Side-chain swaps in a minibinder against a PTS EIIA domain

The target is a PTS EIIA type-2 domain-containing protein from the Klebsiella/Raoultella group.

Target sequence: MFGEVGNLLYRHGFVESTYLSALISREENNPTAMQLERIGVAIPHVDVEHIKEEKLVVVTCPEGIEFKQAEDPDEVMSVQVIFFLLLKEKDAHIDFLMKMIGLFRQTDKMDAILKASSPSVVKTLLEEVIN

Starting binder, the first baseline: HAVFIRPFKHKRRKYSKRIRALLEYAYDVLFKLMVAIFRVLRALNADDDDDEDARARYRRLLDSLLERAERVGANALAAVKNADDDDDDDDDD

Predicted starting complex, target first:
């Protein structure tokens, strides 16, 4: 899954050629997945030097994808909503985390993101939180 | 499904090496607080059938973690804003 997303982002010109290997390594060494009330989420990201264009990339997978748990990397968990952070400044990462703590506590909104019928619904739900 | 969303609106800022180190440290702390917050939330939802003392402890811990996360994040962002005003004139001459 990381390979497919990384190649897509590279083809779009959003990331440097070093992005995919850095993404795999950072998630392996510093897992980001956590279990919320009803769904698992992950926020895979890299150091800012790997990013060309700032984006928030949201991937939903109702059937789940296996990730290592942030709190216990020896354990794995099923993740249904993945946020790929393409941010060029470290304070943007901090601002994102602060906003995501609020969002991740809203179980009904997280369910709506996972069940969204189109990308525009996801954008609307997230822009309400982010902006 | 993949969705591309424009990120948060923010201004590009020049960071000193010291501010970058501060932000990296603050990020690490904030992420760990986030993980702890959701661990405590799961514990409150799963394991508080008959143990009022444990539930009260987890609730106080949750409130403390949320306050610390807000403080860590806000202080880091404020440090960036304040550094923009004057930090180019450090004493490296």
């Amino acid at each position: 899954m990381f390979g497919e997303v990384g190649n897509l982002l590279y083809r779009h010109g959003f990331v440097e050629s070093t992005y995919l290997s850095a993404l795999i390594s950072r998630e392996e060494n510093n897992p980001t997945a956590m279990q919320l009330e009803r769904i698992g989420v992950a926020i895979p990201h890299v150091d800012v030097e790997h990013i060309k264009e700032e984006k928030l990339v949201v991937v939903t997978c109702p059937e789940g994808i296996e990730f290592k748990q942030a709190e216990d990397p020896d354990e794995v968990m099923s993740v249904q909503v993945i946020f790929f952070l393409l941010l060029k400044e470290k304070d943007a990462h901090i601002d994102f985390l602060m906003k995501m703590i609020g969002l991740f506590r809203q179980t009904d909104k997280m369910d709506a993101i996972l069940k969204a019928s189109s990308p525009s619904v996801v954008k609307t739900l997230l822009e309400e939180v982010i902006n | 499904h993949a969705v591309f969303i424009r990120p948060f609106k923010h201004k590009r800022r020049k960071y000193s090496k010291r501010i970058r180190a501060l932000l990296e440290y603050a990020y690490d702390v904030l992420f760990k607080l986030m993980v702890a917050i959701f661990r405590v939330l799961r514990a409150l939802n799963a394991d508080d059938d008959d143990d009022e003392d444990a539930r009260a402890r987890y609730r106080r811990l949750l409130d403390s973690l949320l306050e610390r996360a807000e403080r860590v994040g806000a202080n880091a962002l404020a440090a960036v804003k304040n550094a923009d005003d004057d930090d180019d004139d450090d004493d490296d001459d």

Every structure and binding change here is a computer prediction, and none is measured.

1. H1Y, F8N and F38M together are expected to hurt binding. At the binder's tip, Y1 keeps the backbone hydrogen bond to target T60 and also reaches S117 and P119. Loop residue 8 leaves target F96 and I130 for N131. In the first helix, M38 retains target L36, I101 and F104 but trades R105 for M34. Putting a polar amide in place of a ring on hydrophobic surface, as F8N does, is a plausible cost, though no swap is tested alone.

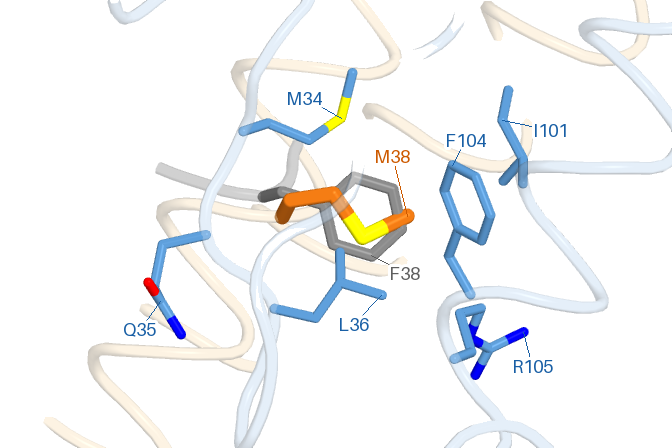
F38M near target L36, I101, F104 and R105, with the old side chain gray, the new one orange and target residues blue. The close-ups each come from a single predicted structure, whose polar contacts are dashed; the description keeps to bonds found in a majority of the models.

2. The F8L and L77F mutant is predicted to be harmless, and the baseline stays. L8 only grazes target E54, L87 and I130, giving up the ring's packing on F96. In the second helix, F77 keeps target I94 and exchanges D91 for D95 and M98. Either these contacts matter little or the swaps offset each other.

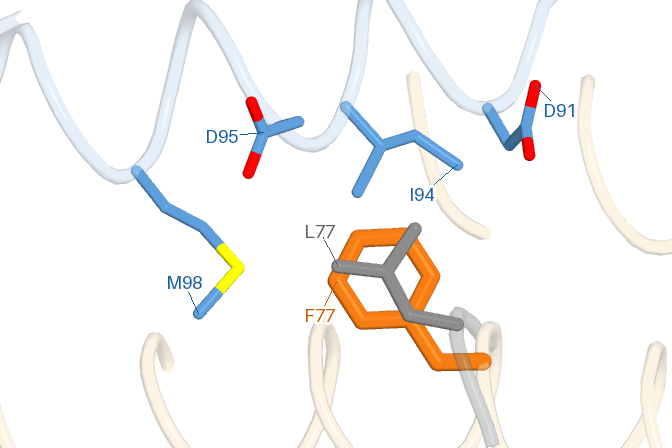
L77F beside target D91, I94, D95 and M98.

3. Combining A2H, K32R and L77K is expected to help, and this mutant becomes the baseline. A2 only brushed target V58 and V59, whereas H2 hydrogen bonds to T60 and the backbone of A116 and S117. The binder's strand also shifts by one residue: positions 2, 4 and 6 now pair with target T60, V58 and L56, as 1, 3 and 5 did before. Position 32 has no steady contact with either side chain here. K77 lets go of target D91 and I94, while binder A76 settles against I94. The newly anchored strand is the likeliest source of the gain.

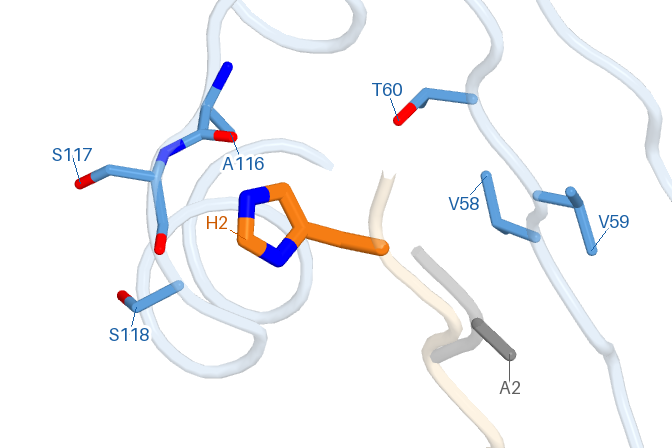
A2H beside target V58, V59, T60, A116, S117 and S118.

4. F4H, E24N and V35F are predicted to be harmful as a set. On the strand, H4 keeps its backbone bond to target V58 but loses side-chain packing on V58 and L126, placing a polar ring by P119 and V122. In the first helix, N24 draws back from target K90 and lacks a complementary charge. F35 moves from target E71 onto T32, M34 and A70, and binder F31 loses the latter two, which suggests crowding.

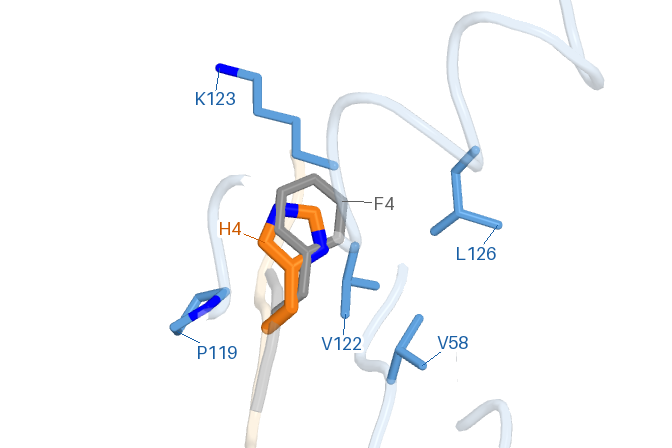
F4H among target V58, P119, V122, K123 and L126.

5. Pairing F4V with R6L is predicted to be helpful, and both swaps join the baseline. V4 packs on target P119 and V122, vacating K123 and L126. R6 offered only a backbone bond to target L56; L6 keeps it and covers K123, L126 and I130. Valine favors strands, and leucine suits this largely nonpolar patch better than arginine, so the pair probably fills it more effectively.

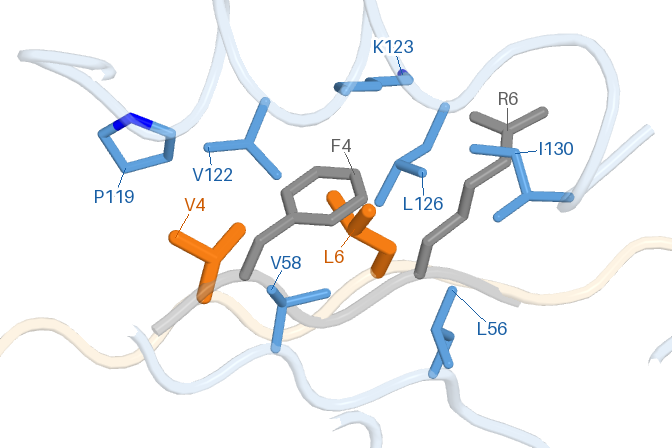
F4V and R6L against target L56, V58, P119, V122, K123, L126 and I130.

6. No clear change is expected from I5M with H10G, so neither is kept. On the strand's other face, the longer M5 retains target F14 and V57, drops K55 and reaches L8 and L9. G10 gives up the loop's contacts with target D91 and A92, while binder R12 switches its salt bridge from E89 to E54. The loop appears able to rearrange at little cost.

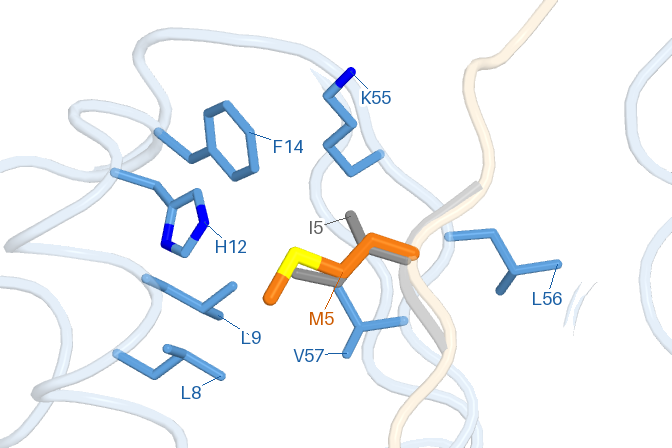
I5M near target L8, L9, F14, K55 and V57.

7. A26M with F31M is predicted to be harmless but brings no gain. Both lie in the first helix, where residue 26 hardly meets target I94 at either size. M31 holds target I43 and L97 while losing T32 and A70. A flexible hydrophobic chain may cover enough of the ring's site.

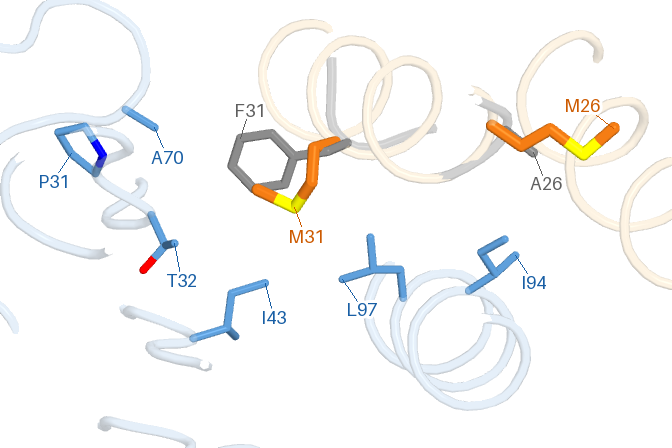
F31M and A26M near target T32, I43, A70, I94 and L97.

8. Swapping in L30I and F38E is expected to be neutral. I30 stays on target L97 and M98 but loses I94. E38 keeps only target L36, abandoning I101, F104 and R105. The contacts do not explain why so much lost packing is tolerated, but the result argues against blaming F38M alone for mutant 1.

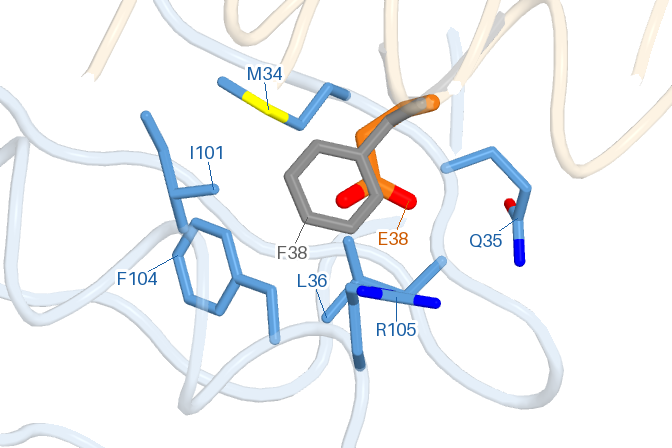
F38E near target L36, I101, F104 and R105.

9. L41T plus G73K is expected neither to help nor to hurt. The shorter T41, late in the first helix, loses target R105. In the second helix, K73 packs on target M98, which glycine scarcely reached. One peripheral contact may simply replace another.

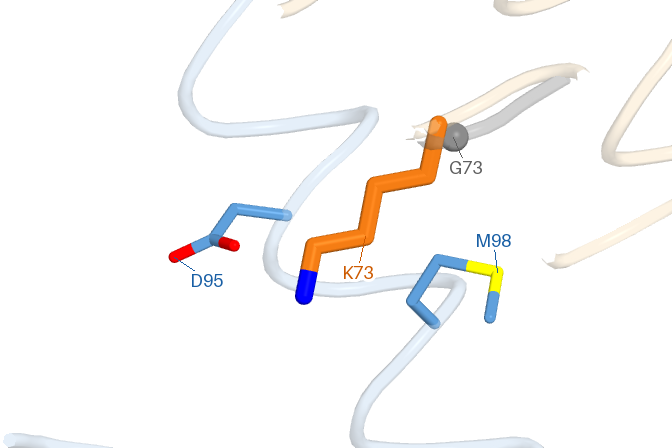
G73K beside target D95 and M98.

10. The triple swap Y27D, F38L and N45D is predicted to be harmless, leaving the baseline in place. In the first helix, D27 loses the tyrosine's hydrogen bond to target H45 and its packing on L97, but forms a salt bridge with K90. L38 keeps target L36 and F104 and trades I101 and R105 for M34. D45 puts a like charge beside target E37. The salt bridge may compensate for these losses.

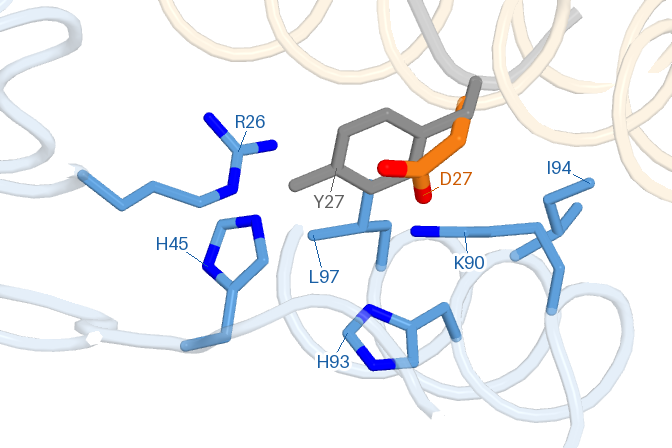
Y27D among target H45, K90, H93, I94 and L97.

11. V3M and R13Y are expected to help, and both are carried forward. V3 touched only target V59, while M3 extends from the strand to L8 and V57 as well. Loop residue 13 stays at the margin of target D91 before and after. Binder F31 regains target M34, and binder F8 leaves L56 and F96. Methionine's longer reach across hydrophobic surface is the more likely explanation.

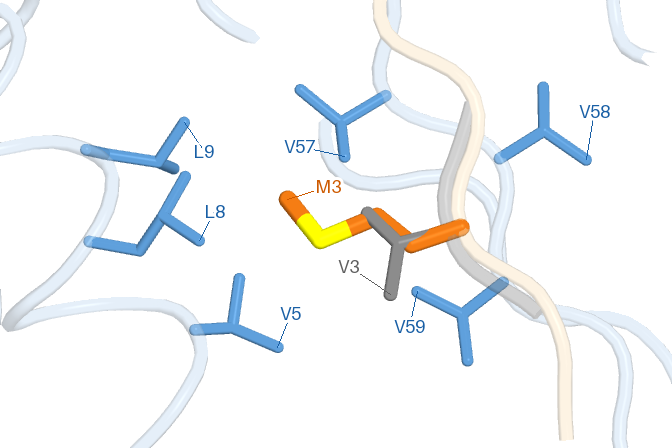
V3M beside target L8, V57, V58 and V59.

12. Predicted binding is essentially unchanged by F8V with R68Q. V8 keeps target K55 and exchanges L87 and I130 for L56. Residue 68, in the second helix, has no lasting target contact in either form. As with leucine in mutant 2, a smaller hydrophobic residue seems adequate at position 8.

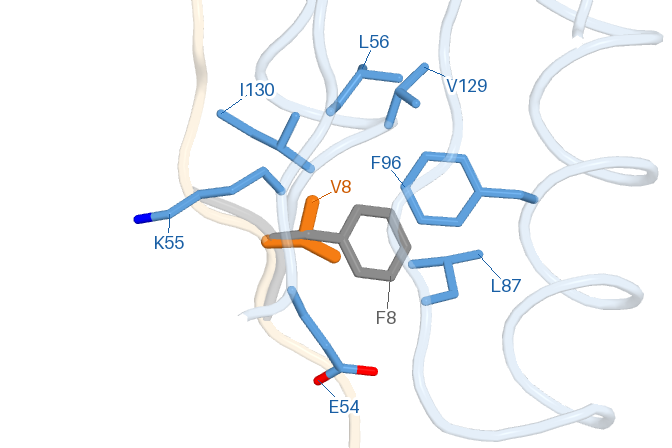
F8V near target K55, L56, L87 and I130.

13. H2N alongside Y27D is predicted to be harmless, and neither is adopted. N2 preserves the backbone bond to target T60, so that pairing does not appear to require histidine. D27 again forms a salt bridge with target K90 and keeps I94, while losing H45, H93 and L97. Charge pairing may once more stand in for aromatic packing.

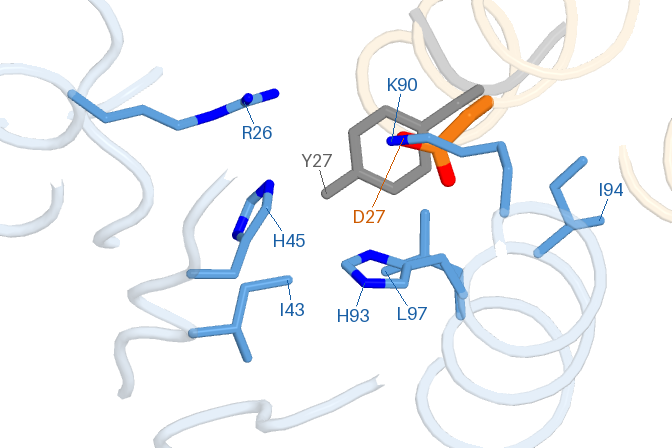
Y27D near target H45, K90, H93, I94 and L97.

14. The mutant carrying H1E, E24Q and L30T is expected to hurt binding. E1 loses the histidine's packing on target V59 and C61 and sits near the like-charged E63. Q24, uncharged like the earlier N24, slips away from target K90. The small, polar T30 keeps target L97 but loses I94 and M98. Repulsion, lost charge complementarity and thinner packing could each contribute.

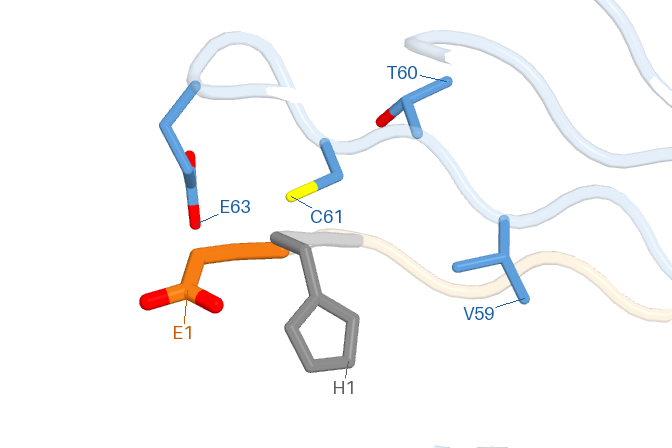
H1E beside target V59, T60, C61 and E63.

15. L30I with R39H is expected to make no real difference. I30 again holds target L97 and M98 without I94. Further along the helix, H39 replaces the salt bridge to target E71 with a hydrogen bond and packing on the same residue, apparently a fair exchange.

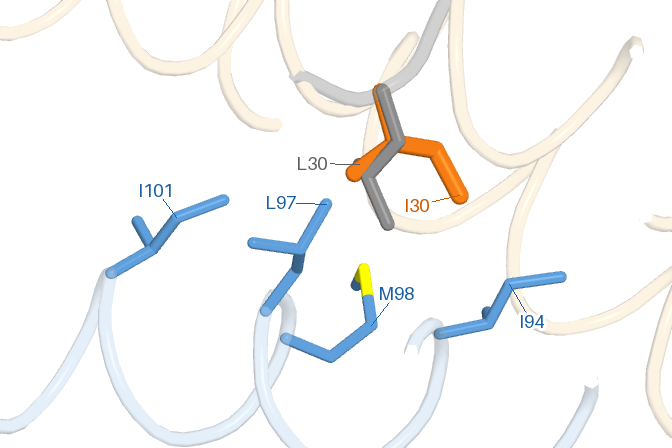
L30I against target I94, L97, M98 and I101.

16. Together, I5V and Y15H are predicted to be harmful. V5 keeps target K55 and V57 but no longer reaches F14, which both isoleucine and methionine touch. In the loop, H15 keeps target D91 but loses the hydrogen bond to E89. Both side chains are shorter, and either loss of reach could be responsible.

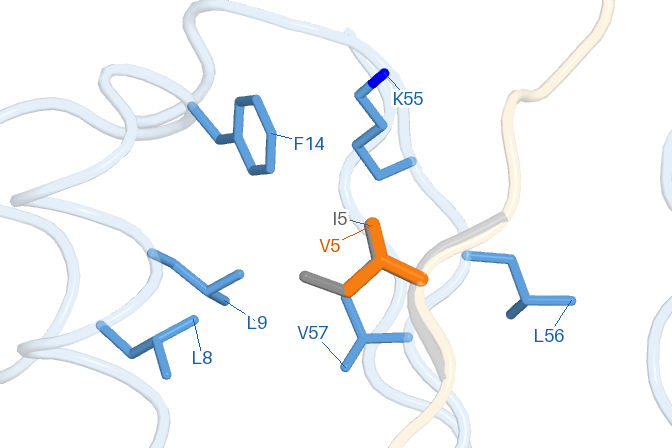
I5V near target F14, K55, L56 and V57.

17. L30F with V35K is expected to hurt badly. F30 keeps target L97 and M98 and shifts from I94 to I101, which binder I37 loses. K35 leaves target E71 for A70 and forms no salt bridge, despite its charge. Binder F31 loses target M34 and A70, as it did with V35F. Larger side chains here probably disturb how the helix seats, though the two swaps cannot be separated.

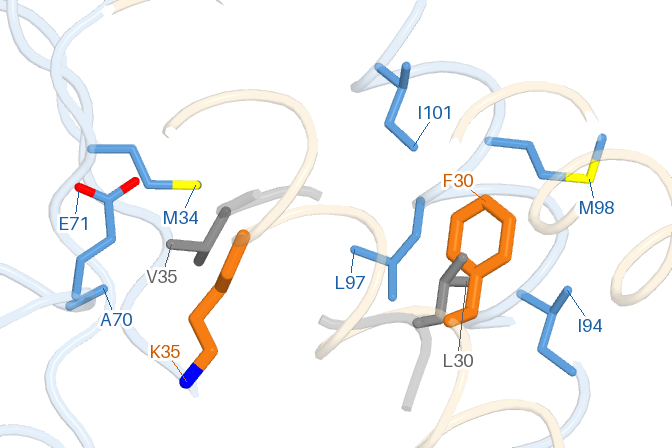
L30F and V35K near target M34, A70, E71, I94, L97, M98 and I101.

The best design overall is mutant 11, predicted to bind far better than the start through a confidently modelled interface. It carries A2H, V3M, F4V, R6L, R13Y, K32R and L77K.

Final sequence: HHMVILPFKHKRYKYSKRIRALLEYAYDVLFRLMVAIFRVLRALNADDDDDEDARARYRRLLDSLLERAERVGANAKAAVKNADDDDDDDDDD

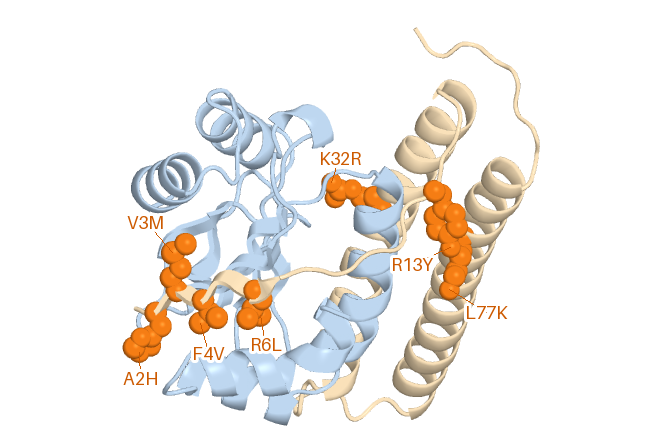
The final complex, with the target pale blue, the binder pale orange and side chains that differ from the start as orange spheres.

The predictions favor a binder strand paired through positions 2, 4 and 6 with target T60, V58 and L56, and hydrophobic on both faces. Every improved mutant includes a swap in this strand. On one face, binder M3 and isoleucine or methionine at 5 cover target L8, F14 and V57. On the other, binder V4 and L6 cover target P119, V122, L126 and I130.

They also favor a helix laid across target I43, I94, L97 and M98, with leucine or isoleucine at binder position 30, phenylalanine or methionine at 31, and a small residue such as valine at 35. Around it, binder Y15 meets target E89 and D91, E24 and either tyrosine or aspartate at 27 meet target K90, and R39 and R42 pair with target E71. Position 38 is more forgiving than its packing suggests.

The changes to avoid appear only in combination, so each remains a suspect: acid at binder position 1, polar residues at 4, 8 or 30, shorter side chains at 5 or 15, loss of charge at 24, and above all extra bulk at 30 and 35.